Researcher: The target is an HTH merR-type domain-containing protein from Variovorax, possibly just one domain of it.

Target sequence: MQHSEAQRQRITTALTSSRVATHQKLRPNGASTLCGVSKATLLRWEKQREDFPKPARPTPRVTLYDRDRLLAFIEAVQGVPA

Starting antibody Fv, numbered sequentially along each chain: VH: EVQLVESGGGLIQPGGSLRLSCAASGFNFFLIAMSWVRQAPGKGLEWVSVIQIDETAQYADSVKGRFTISRDNSKNTLYLQMSSLRAEDTAVYYCARLTVTSGGYWGQGTMVTVSS VL: DIQMTQSPFTLSASVGDRVTITCRASQSIEGLLNWYQQKPGKAPKLLIYAADNLASGVPSRFSGSESGTDFTLTISSLQPEDFATYYCQQASSYPLTFGQGTKVEIK

Predicted structure:
Amino acid sequence: MQHSEAQRQRITTALTSSRVATHQKLRPNGASTLCGVSKATLLRWEKQREDFPKPARPTPRVTLYDRDRLLAFIEAVQGVPA
Amino acid sequence: EVQLVESGGGLIQPGGSLRLSCAASGFNFFLIAMSWVRQAPGKGLEWVSVIQIDETAQYADSVKGRFTISRDNSKNTLYLQMSSLRAEDTAVYYCARLTVTSGGYWGQGTMVTVSS
Amino acid sequence: DIQMTQSPFTLSASVGDRVTITCRASQSIEGLLNWYQQKPGKAPKLLIYAADNLASGVPSRFSGSESGTDFTLTISSLQPEDFATYYCQQASSYPLTFGQGTKVEIK
């Protein structure tokens, strides 16, 4: 997918800020493997579970999950240490 | 304590079928994605398949169409149905929890030998 | 698919040496990399998860680091029990993939 220059800058800034502050932002594939569910289930949880950590969407087509918040959610739901 | 115990390995002819089982205990099995990993004698580790907690599955290209992963959450058991077996499927098969948050628990493995 | 290239394939070292093993991912894996130790006839044992987190019960002489797509496992002072083969594994996307392994031999 092609992005405008402004969109590319917003995506770059979000990814760069995430890497500088933490390298702990995950795209949907990494979030899926971390949580042990399909990407479709991640989208369903976002809509249906109030306790699911909401991802950031710097553009409508880019989704970034906070790794530490996902780990905390999984630990709480599964009762298994991260 | 977490335990994973594989069974069902053995000697089988090429083209044959075999079903591996992995009995799990010490954790909430239904909340954890489970994988099969294999290791041919003297070789490295090769991921084979995963079944996720929503029961979606993924496979390595080398086994796609021949192997089927499944789980029975009521029995805390992971399965690998293998068919159309080839000599290159000869390996120790481990069941494992491999997501980055749940990696580090492996069974002791079960040996599958595919030989004429 | 994400290829994990591990080096060296074999390493000889003496007790007390600092040992470094590297693993390079063919694309970004967002730090989702595990390190395993495997002794002959045994299942792999998790040492490091998510690039630099020490697994429970693992001695502090083991550490991990990352720089871009390059990942490093370090043993600060090699002990006799560290004779083993070490594997990296990415957990960023399916198919999950392992490095080829590094056999550490005690000199």

Modeller: All structures and outcomes here are computed predictions, and real binding may differ.

Researcher: Take S to G at position L:92 and Y to A at L:94, with L: and H: marking the antibody's light and heavy chains. In CDR-L3, L:S92 makes a backbone hydrogen bond with target G30, and L:Y94 rests against T33. Does predicted binding improve over the starting sequence?

Modeller: No, it declines. Both new residues only graze the target, although H:T101 gains contact with E75. Losing the ring and loosening the backbone probably weaken the hold on this helix.

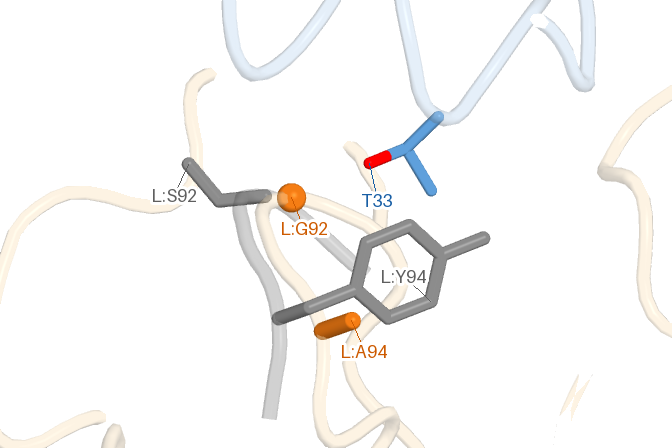
S to G at L:92 and Y to A at L:94 near T33, with old side chains gray, new ones orange and target residues blue. Here and below, any dashes link polar atoms that lie close in one sampled model; only those that persist from model to model count as bonds in the text.

Researcher: Consider L to R at H:31, E to T at L:30, L to D at L:32 and S to D at L:92. H:L31 contacts Q78, L:E30 touches L26 and R27, L:L32 touches L26 and G30, and L:S92 bonds to G30. Do these bring stronger predicted binding?

Modeller: No, it weakens greatly, and no reliable binding arrangement emerges. Placing a charge against hydrophobic L26 may be costly, but four substitutions share the responsibility.

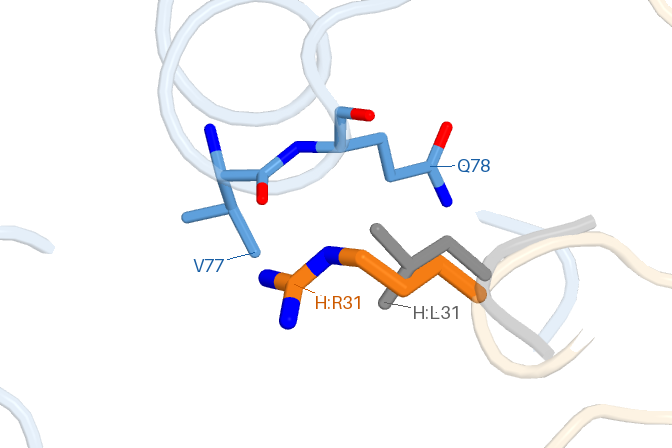
L to R at H:31 near V77 and Q78, overlaid on the parent's pose.

Researcher: What about N to D at H:28, which grazes Q78, with I to R at H:53, which bonds backbone to backbone with G36 and lies against V37 and W45? Do they affect binding at all?

Modeller: Yes, they sharply weaken it in the prediction, leaving the pose uncertain. Charged arginine plausibly suits the hydrophobic V37 and W45 patch poorly.

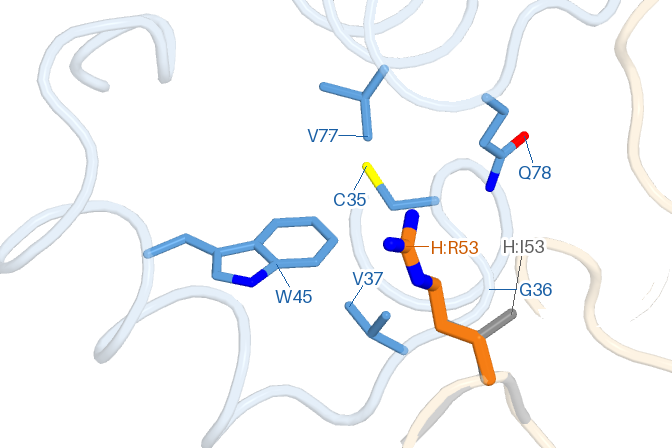
I to R at H:53 near G36, V37 and W45, overlaid on the parent's pose.

Researcher: Now D to L at H:54, T to S at H:101, L to Y at L:32 and S to R at L:93. H:D54 hydrogen-bonds to S38 and T41, H:T101 brushes L34 and L71, L:L32 touches L26 and G30, and L:S93 touches N29. Is binding improved?

Modeller: No, predicted binding falls steeply, without a dependable pose. Leucine cannot make the aspartate's hydrogen bonds, which is one possible cause among several.

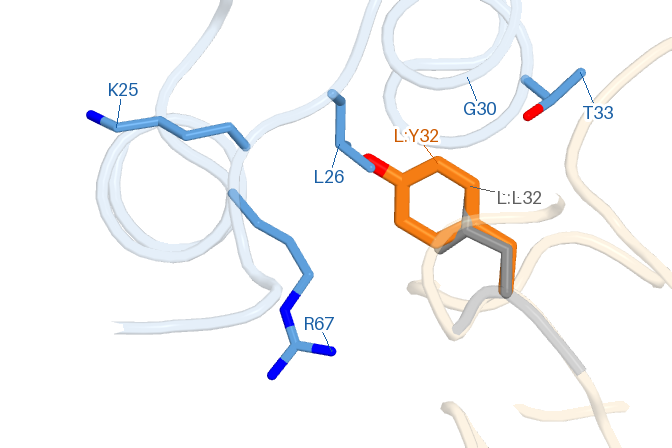
L to Y at L:32 near L26, G30 and R67, overlaid on the parent's pose.

Researcher: Does T to S at H:56, which contacts S38, with L to S at L:32, beside L26 and G30, give stronger binding?

Modeller: No, the model expects much weaker binding. The serines hardly reach S38 and L26, respectively. Lost nonpolar surface, particularly against L26, is a likely reason.

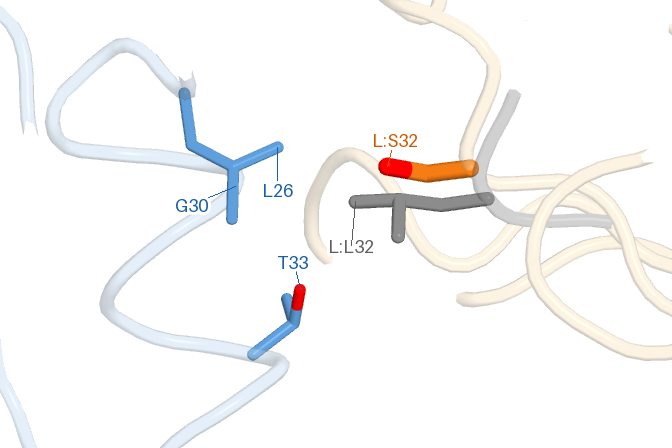
L to S at L:32 beside L26, G30 and T33.

Researcher: Take Q to L at H:52, G to E at H:104, S to V at L:92 and S to D at L:93. H:Q52 touches G36 and bonds to V37's backbone, H:G104 has no stable contact, L:S92 bonds to G30, and L:S93 touches N29. Any effect?

Modeller: Yes, predicted binding strengthens, and this variant becomes the parent sequence. The pose shifts: H:L52 sits against G36 and V37, L:V92's backbone bonds to T33, and L:D93 bonds to N29, while H:E104 makes no lasting contact. H:T101 gains a bond to E75 and L:L32 reaches R67, though H:D54 and L:A91 lose some contacts. Leucine may suit V37 and aspartate the N29 amide, but neither is isolated.

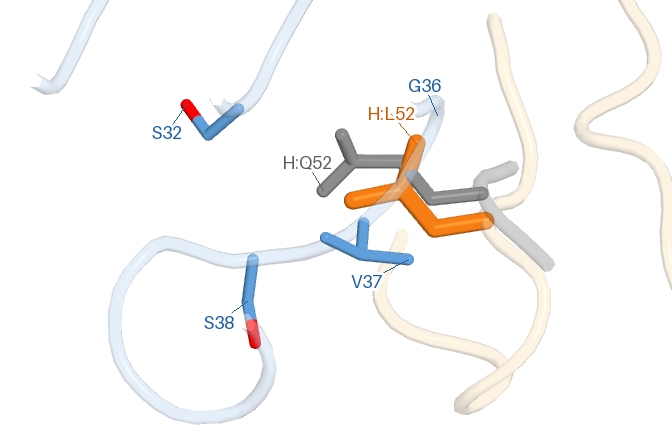
Q to L at H:52 beside G36, V37 and S38.

Researcher: Consider S to R at H:102, E to I at H:104, D to S at L:52 and Y to H at L:94. H:S102 hydrogen-bonds to E75, L:Y94 contacts T33, and the others make no steady contact. Is binding better than the parent's?

Modeller: No, it is predicted to decline. H:R102 forms a salt bridge with E75, but the pose moves, H:T101 loses its E75 bond, and L:H94 only skims T33. Those losses may outweigh the charge pair.

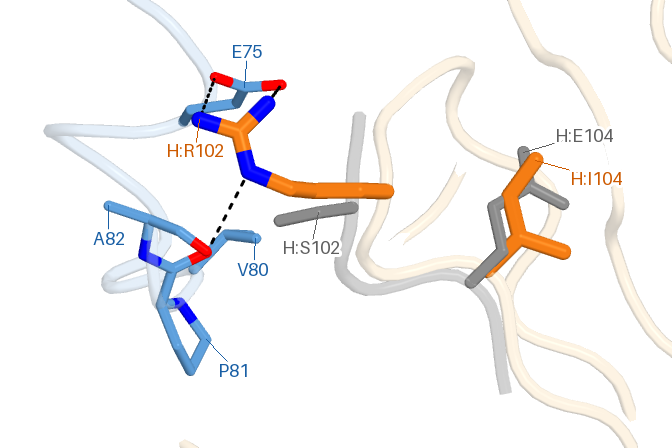
S to R at H:102 and E to I at H:104, with E75, V80 and P81.

Researcher: Does L to Y at H:52, against G36 and V37, with D to A at H:54, bonded to S38 and T41, strengthen binding?

Modeller: No, computed binding is far weaker. Tyrosine extends to S38, but alanine loses steady contact. The pose shifts, and light-chain contacts with L26, R67 and T33 disappear. Both the added bulk and the missing hydrogen bonds could contribute.

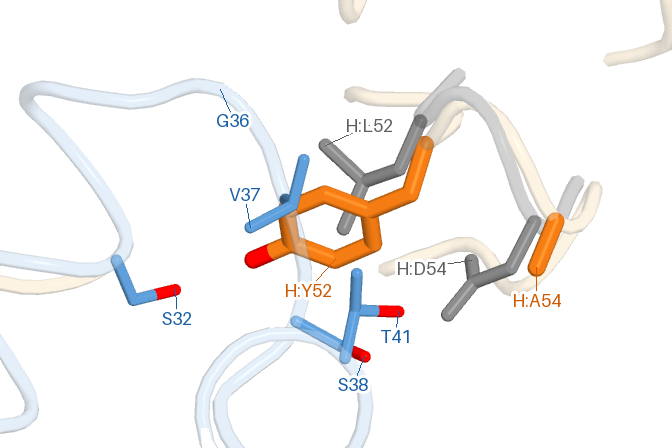
L to Y at H:52 and D to A at H:54, with V37, S38 and T41.

Researcher: Now F to R at H:27, L to T at H:31, G to D at L:31 and A to S at L:91. H:F27 has no stable contact, H:L31's backbone bonds to Q78, L:G31 grazes R67, and L:A91 grazes T33 and L34. Does anything change?

Modeller: Yes, predicted binding weakens. L:D31 pairs with R67, L:S91's backbone bonds to T33, H:T31 meets V80 and H:R27 brushes Q78. However, the H:31 bond to Q78, the L:D93 bond to N29 and the L:L32 contact with R67 vanish, apparently a poor exchange.

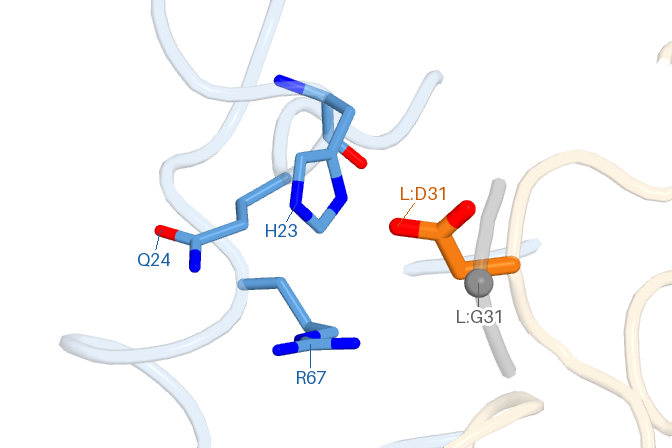
G to D at L:31 near H23, Q24 and R67.

Researcher: H:G26 brushes V80 and P81, and H:D54 bonds to S38 and T41. Does G to A at H:26 with D to F at H:54 improve binding?

Modeller: No, the prediction worsens. Phenylalanine lies against V37, T41 and W45, while H:A26 loses contact and H:T101 releases L71 and E75. Hydrophobic packing seemingly cannot replace the hydrogen bonds here.

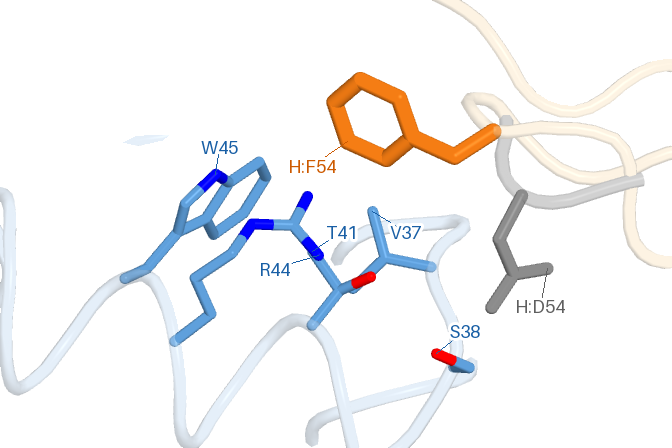
D to F at H:54 among V37, S38, T41 and W45.

Researcher: Does A to V at L:50, against L71, with Y to F at L:94, against T33, bring stronger binding?

Modeller: No, predicted binding about matches the parent sequence, which stays. Valine adds contact with R67, while phenylalanine meets T33 only lightly. L:Y49 gains a bond to E75 as H:T101 loses one, so the changes may cancel.

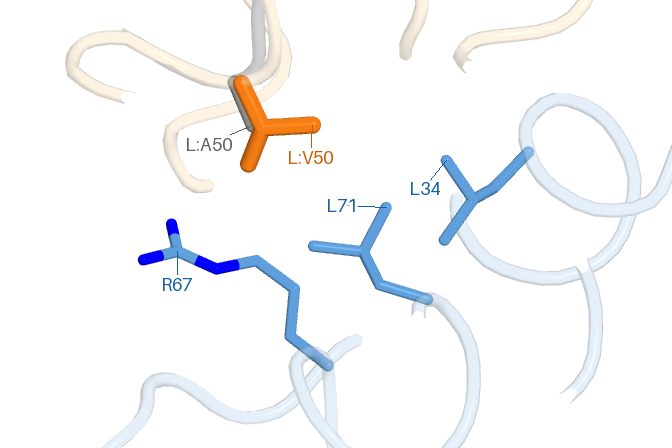
A to V at L:50 beside L34, R67 and L71.

Researcher: Take L to I at H:52, G to K at L:31, N to I at L:53 and V to P at L:92. H:L52 contacts G36 and V37, L:G31 grazes R67, L:N53 has no steady partner, and L:V92 bonds to T33. Do they matter?

Modeller: Yes, modelled binding drops greatly. H:I52 keeps its contacts and adds S38, L:P92 retains the T33 bond, and L:I53 brushes R67 and L71. But L:K31 puts positive charge beside R67, which L:L32 no longer touches. Repulsion may contribute.

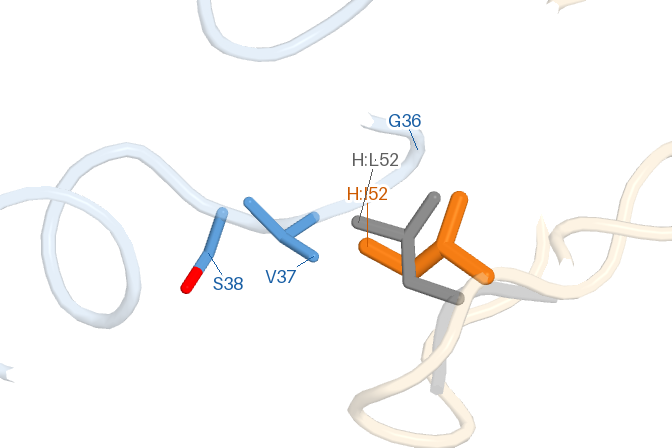
L to I at H:52 beside G36, V37 and S38.

Researcher: Consider S to N at H:102, which bonds to E75, and N to R at L:53, which has no stable contact. Is binding improved?

Modeller: Yes, predicted binding improves, making this the parent sequence. L:R53 forms a salt bridge with D68 despite lying near R67, and H:V100 packs against L34. H:N102 only grazes E75, and H:T101 loses L71 and E75. The salt bridge is the likeliest gain, though the substitutions come together.

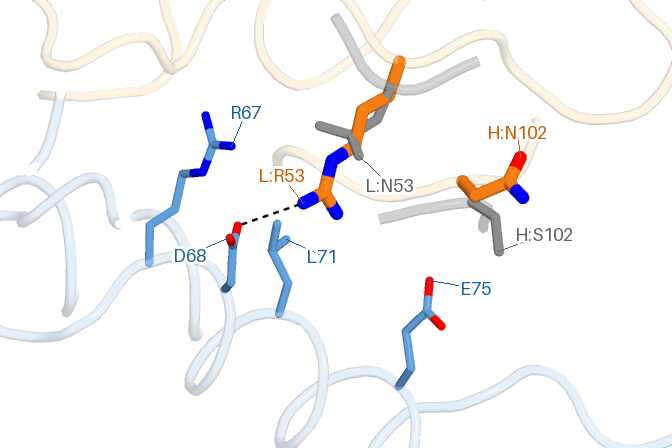
N to R at L:53 and S to N at H:102, with R67, D68 and E75.

Researcher: Now D to T at H:54, G to P at L:31, A to F at L:91 and V to L at L:92. H:D54 bonds to S38 and T41, L:G31 grazes Q24 and R67, L:A91 grazes T33, and L:V92 bonds to T33. Is binding stronger?

Modeller: No, it is predicted to be much weaker. L:F91 contacts T33 and L34, L:L92 adds a backbone bond to N29, and L:P31 touches little. H:T54 scarcely reaches T41, while the bonds from H:I53 to G36 and H:R97 to Q78 disappear. Disrupting CDR-H2's grip probably matters.

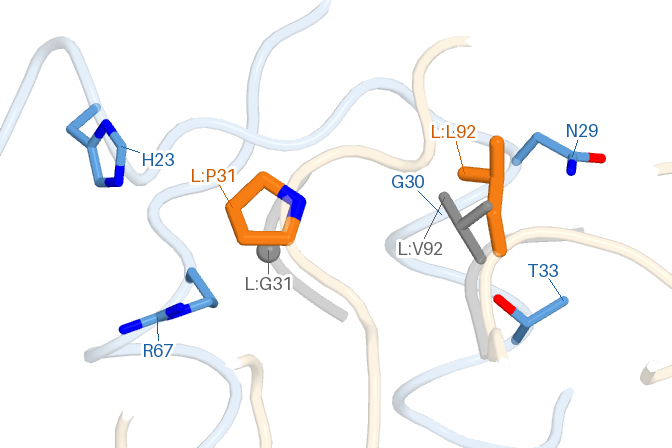
V to L at L:92 and G to P at L:31, with N29, T33 and R67.

Researcher: Does L to N at H:31, whose backbone bonds to Q78, with A to Q at L:91, which grazes T33, do anything?

Modeller: Not really, the prediction is neutral, so the parent stays. H:N31 bonds to V77's backbone, perhaps offsetting lost bonds to Q78, including H:R97's. L:Q91 makes only light contacts.

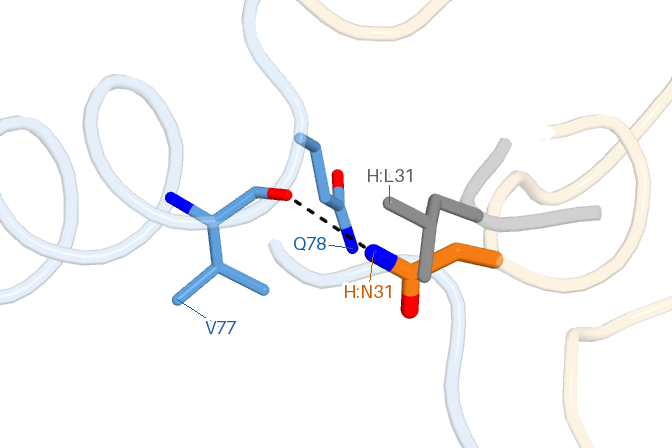
L to N at H:31 beside V77 and Q78.

Researcher: What about G to D at H:26, which brushes V80 and P81, and D to E at H:54, bonded to S38 and T41? Is binding improved?

Modeller: No, predicted binding is on a par, and the parent is kept. H:D26 makes no steady contact. Glutamate preserves the S38 and T41 bonds and touches V37, suggesting that the carboxylate matters more than side-chain length.

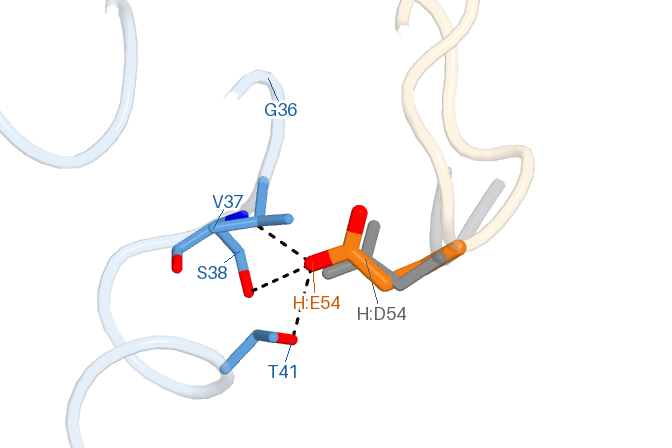
D to E at H:54 beside V37, S38 and T41.

Researcher: Take N to Y at H:28, I to L at H:53, Y to M at L:49 and R to N at L:53. H:N28 has no stable contact, H:I53 holds G36 and V37, L:Y49 grazes E75, and L:R53 pairs with D68. Does binding strengthen?

Modeller: No, it weakens greatly in the model. H:L53 keeps its contacts and H:Y28 brushes V80, but neither new light-chain residue holds the target. Contacts with Q78, L26 and R67 also go. The result fits a role for the D68 salt bridge without proving it.

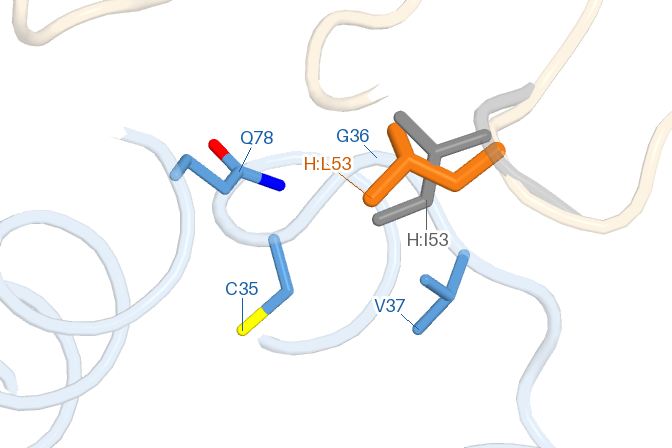
I to L at H:53 near G36 and V37, with the parent laid onto the variant's pose.

Researcher: Consider A to P at H:33, T to S at H:56, E to Q at L:30 and V to N at L:92. H:A33 contacts G36, H:T56 has no steady partner, L:E30 holds L26 and R27, and L:V92 bonds to T33. Any effect?

Modeller: Yes, predicted binding is far weaker. The substituted positions keep their contacts, H:T101 gains I74 and E75, and L:L32 loses R67. These contacts do not explain so large a drop.

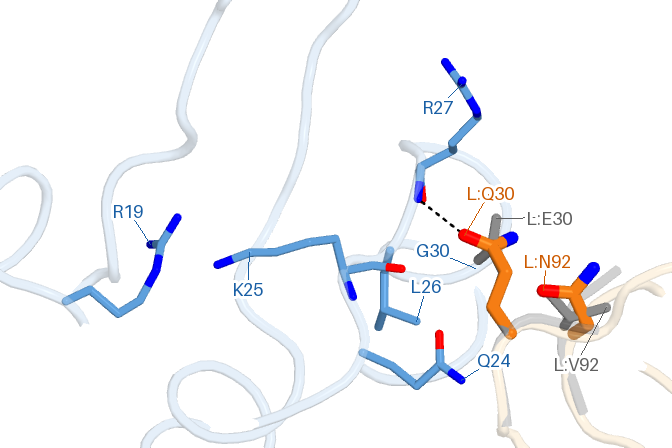
E to Q at L:30 and V to N at L:92, with L26, R27 and G30.

Researcher: Which design is best overall?

Modeller: The one carrying H:L52, H:N102, H:E104, L:R53, L:V92 and L:D93. Its predicted binding is far better than the start's, with moderate confidence in the interface.

Its sequence: VH: EVQLVESGGGLIQPGGSLRLSCAASGFNFFLIAMSWVRQAPGKGLEWVSVILIDETAQYADSVKGRFTISRDNSKNTLYLQMSSLRAEDTAVYYCARLTVTNGEYWGQGTMVTVSS VL: DIQMTQSPFTLSASVGDRVTITCRASQSIEGLLNWYQQKPGKAPKLLIYAADRLASGVPSRFSGSESGTDFTLTISSLQPEDFATYYCQQAVDYPLTFGQGTKVEIK

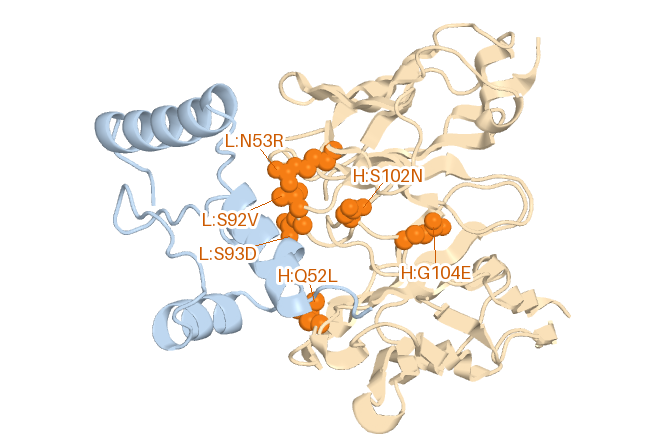
The final complex, with the target pale blue, the antibody pale orange and side chains differing from the start as orange spheres.

Researcher: What does this target want from a binder?

Modeller: At the G36 to T41 stretch, the predictions favor leucine at H:52, a hydrophobic residue at H:53 and a carboxylate at H:54 for S38 and T41. On the light chain, they favor leucine at L:32 against L26, G30 and R67, and arginine at L:53 for D68. Around N29 and T33, they favor valine at L:92, aspartate at L:93 and tyrosine or phenylalanine at L:94. H:V100 on L34 and heavy-chain contacts with Q78 and V80 complete the interface.

They argue against removing the acid at H:54, replacing L:L32, or putting positive charge at H:53 or L:31. New contacts that displace established ones often bring no predicted gain. Since the substitutions come in groups, each individual preference remains an inference.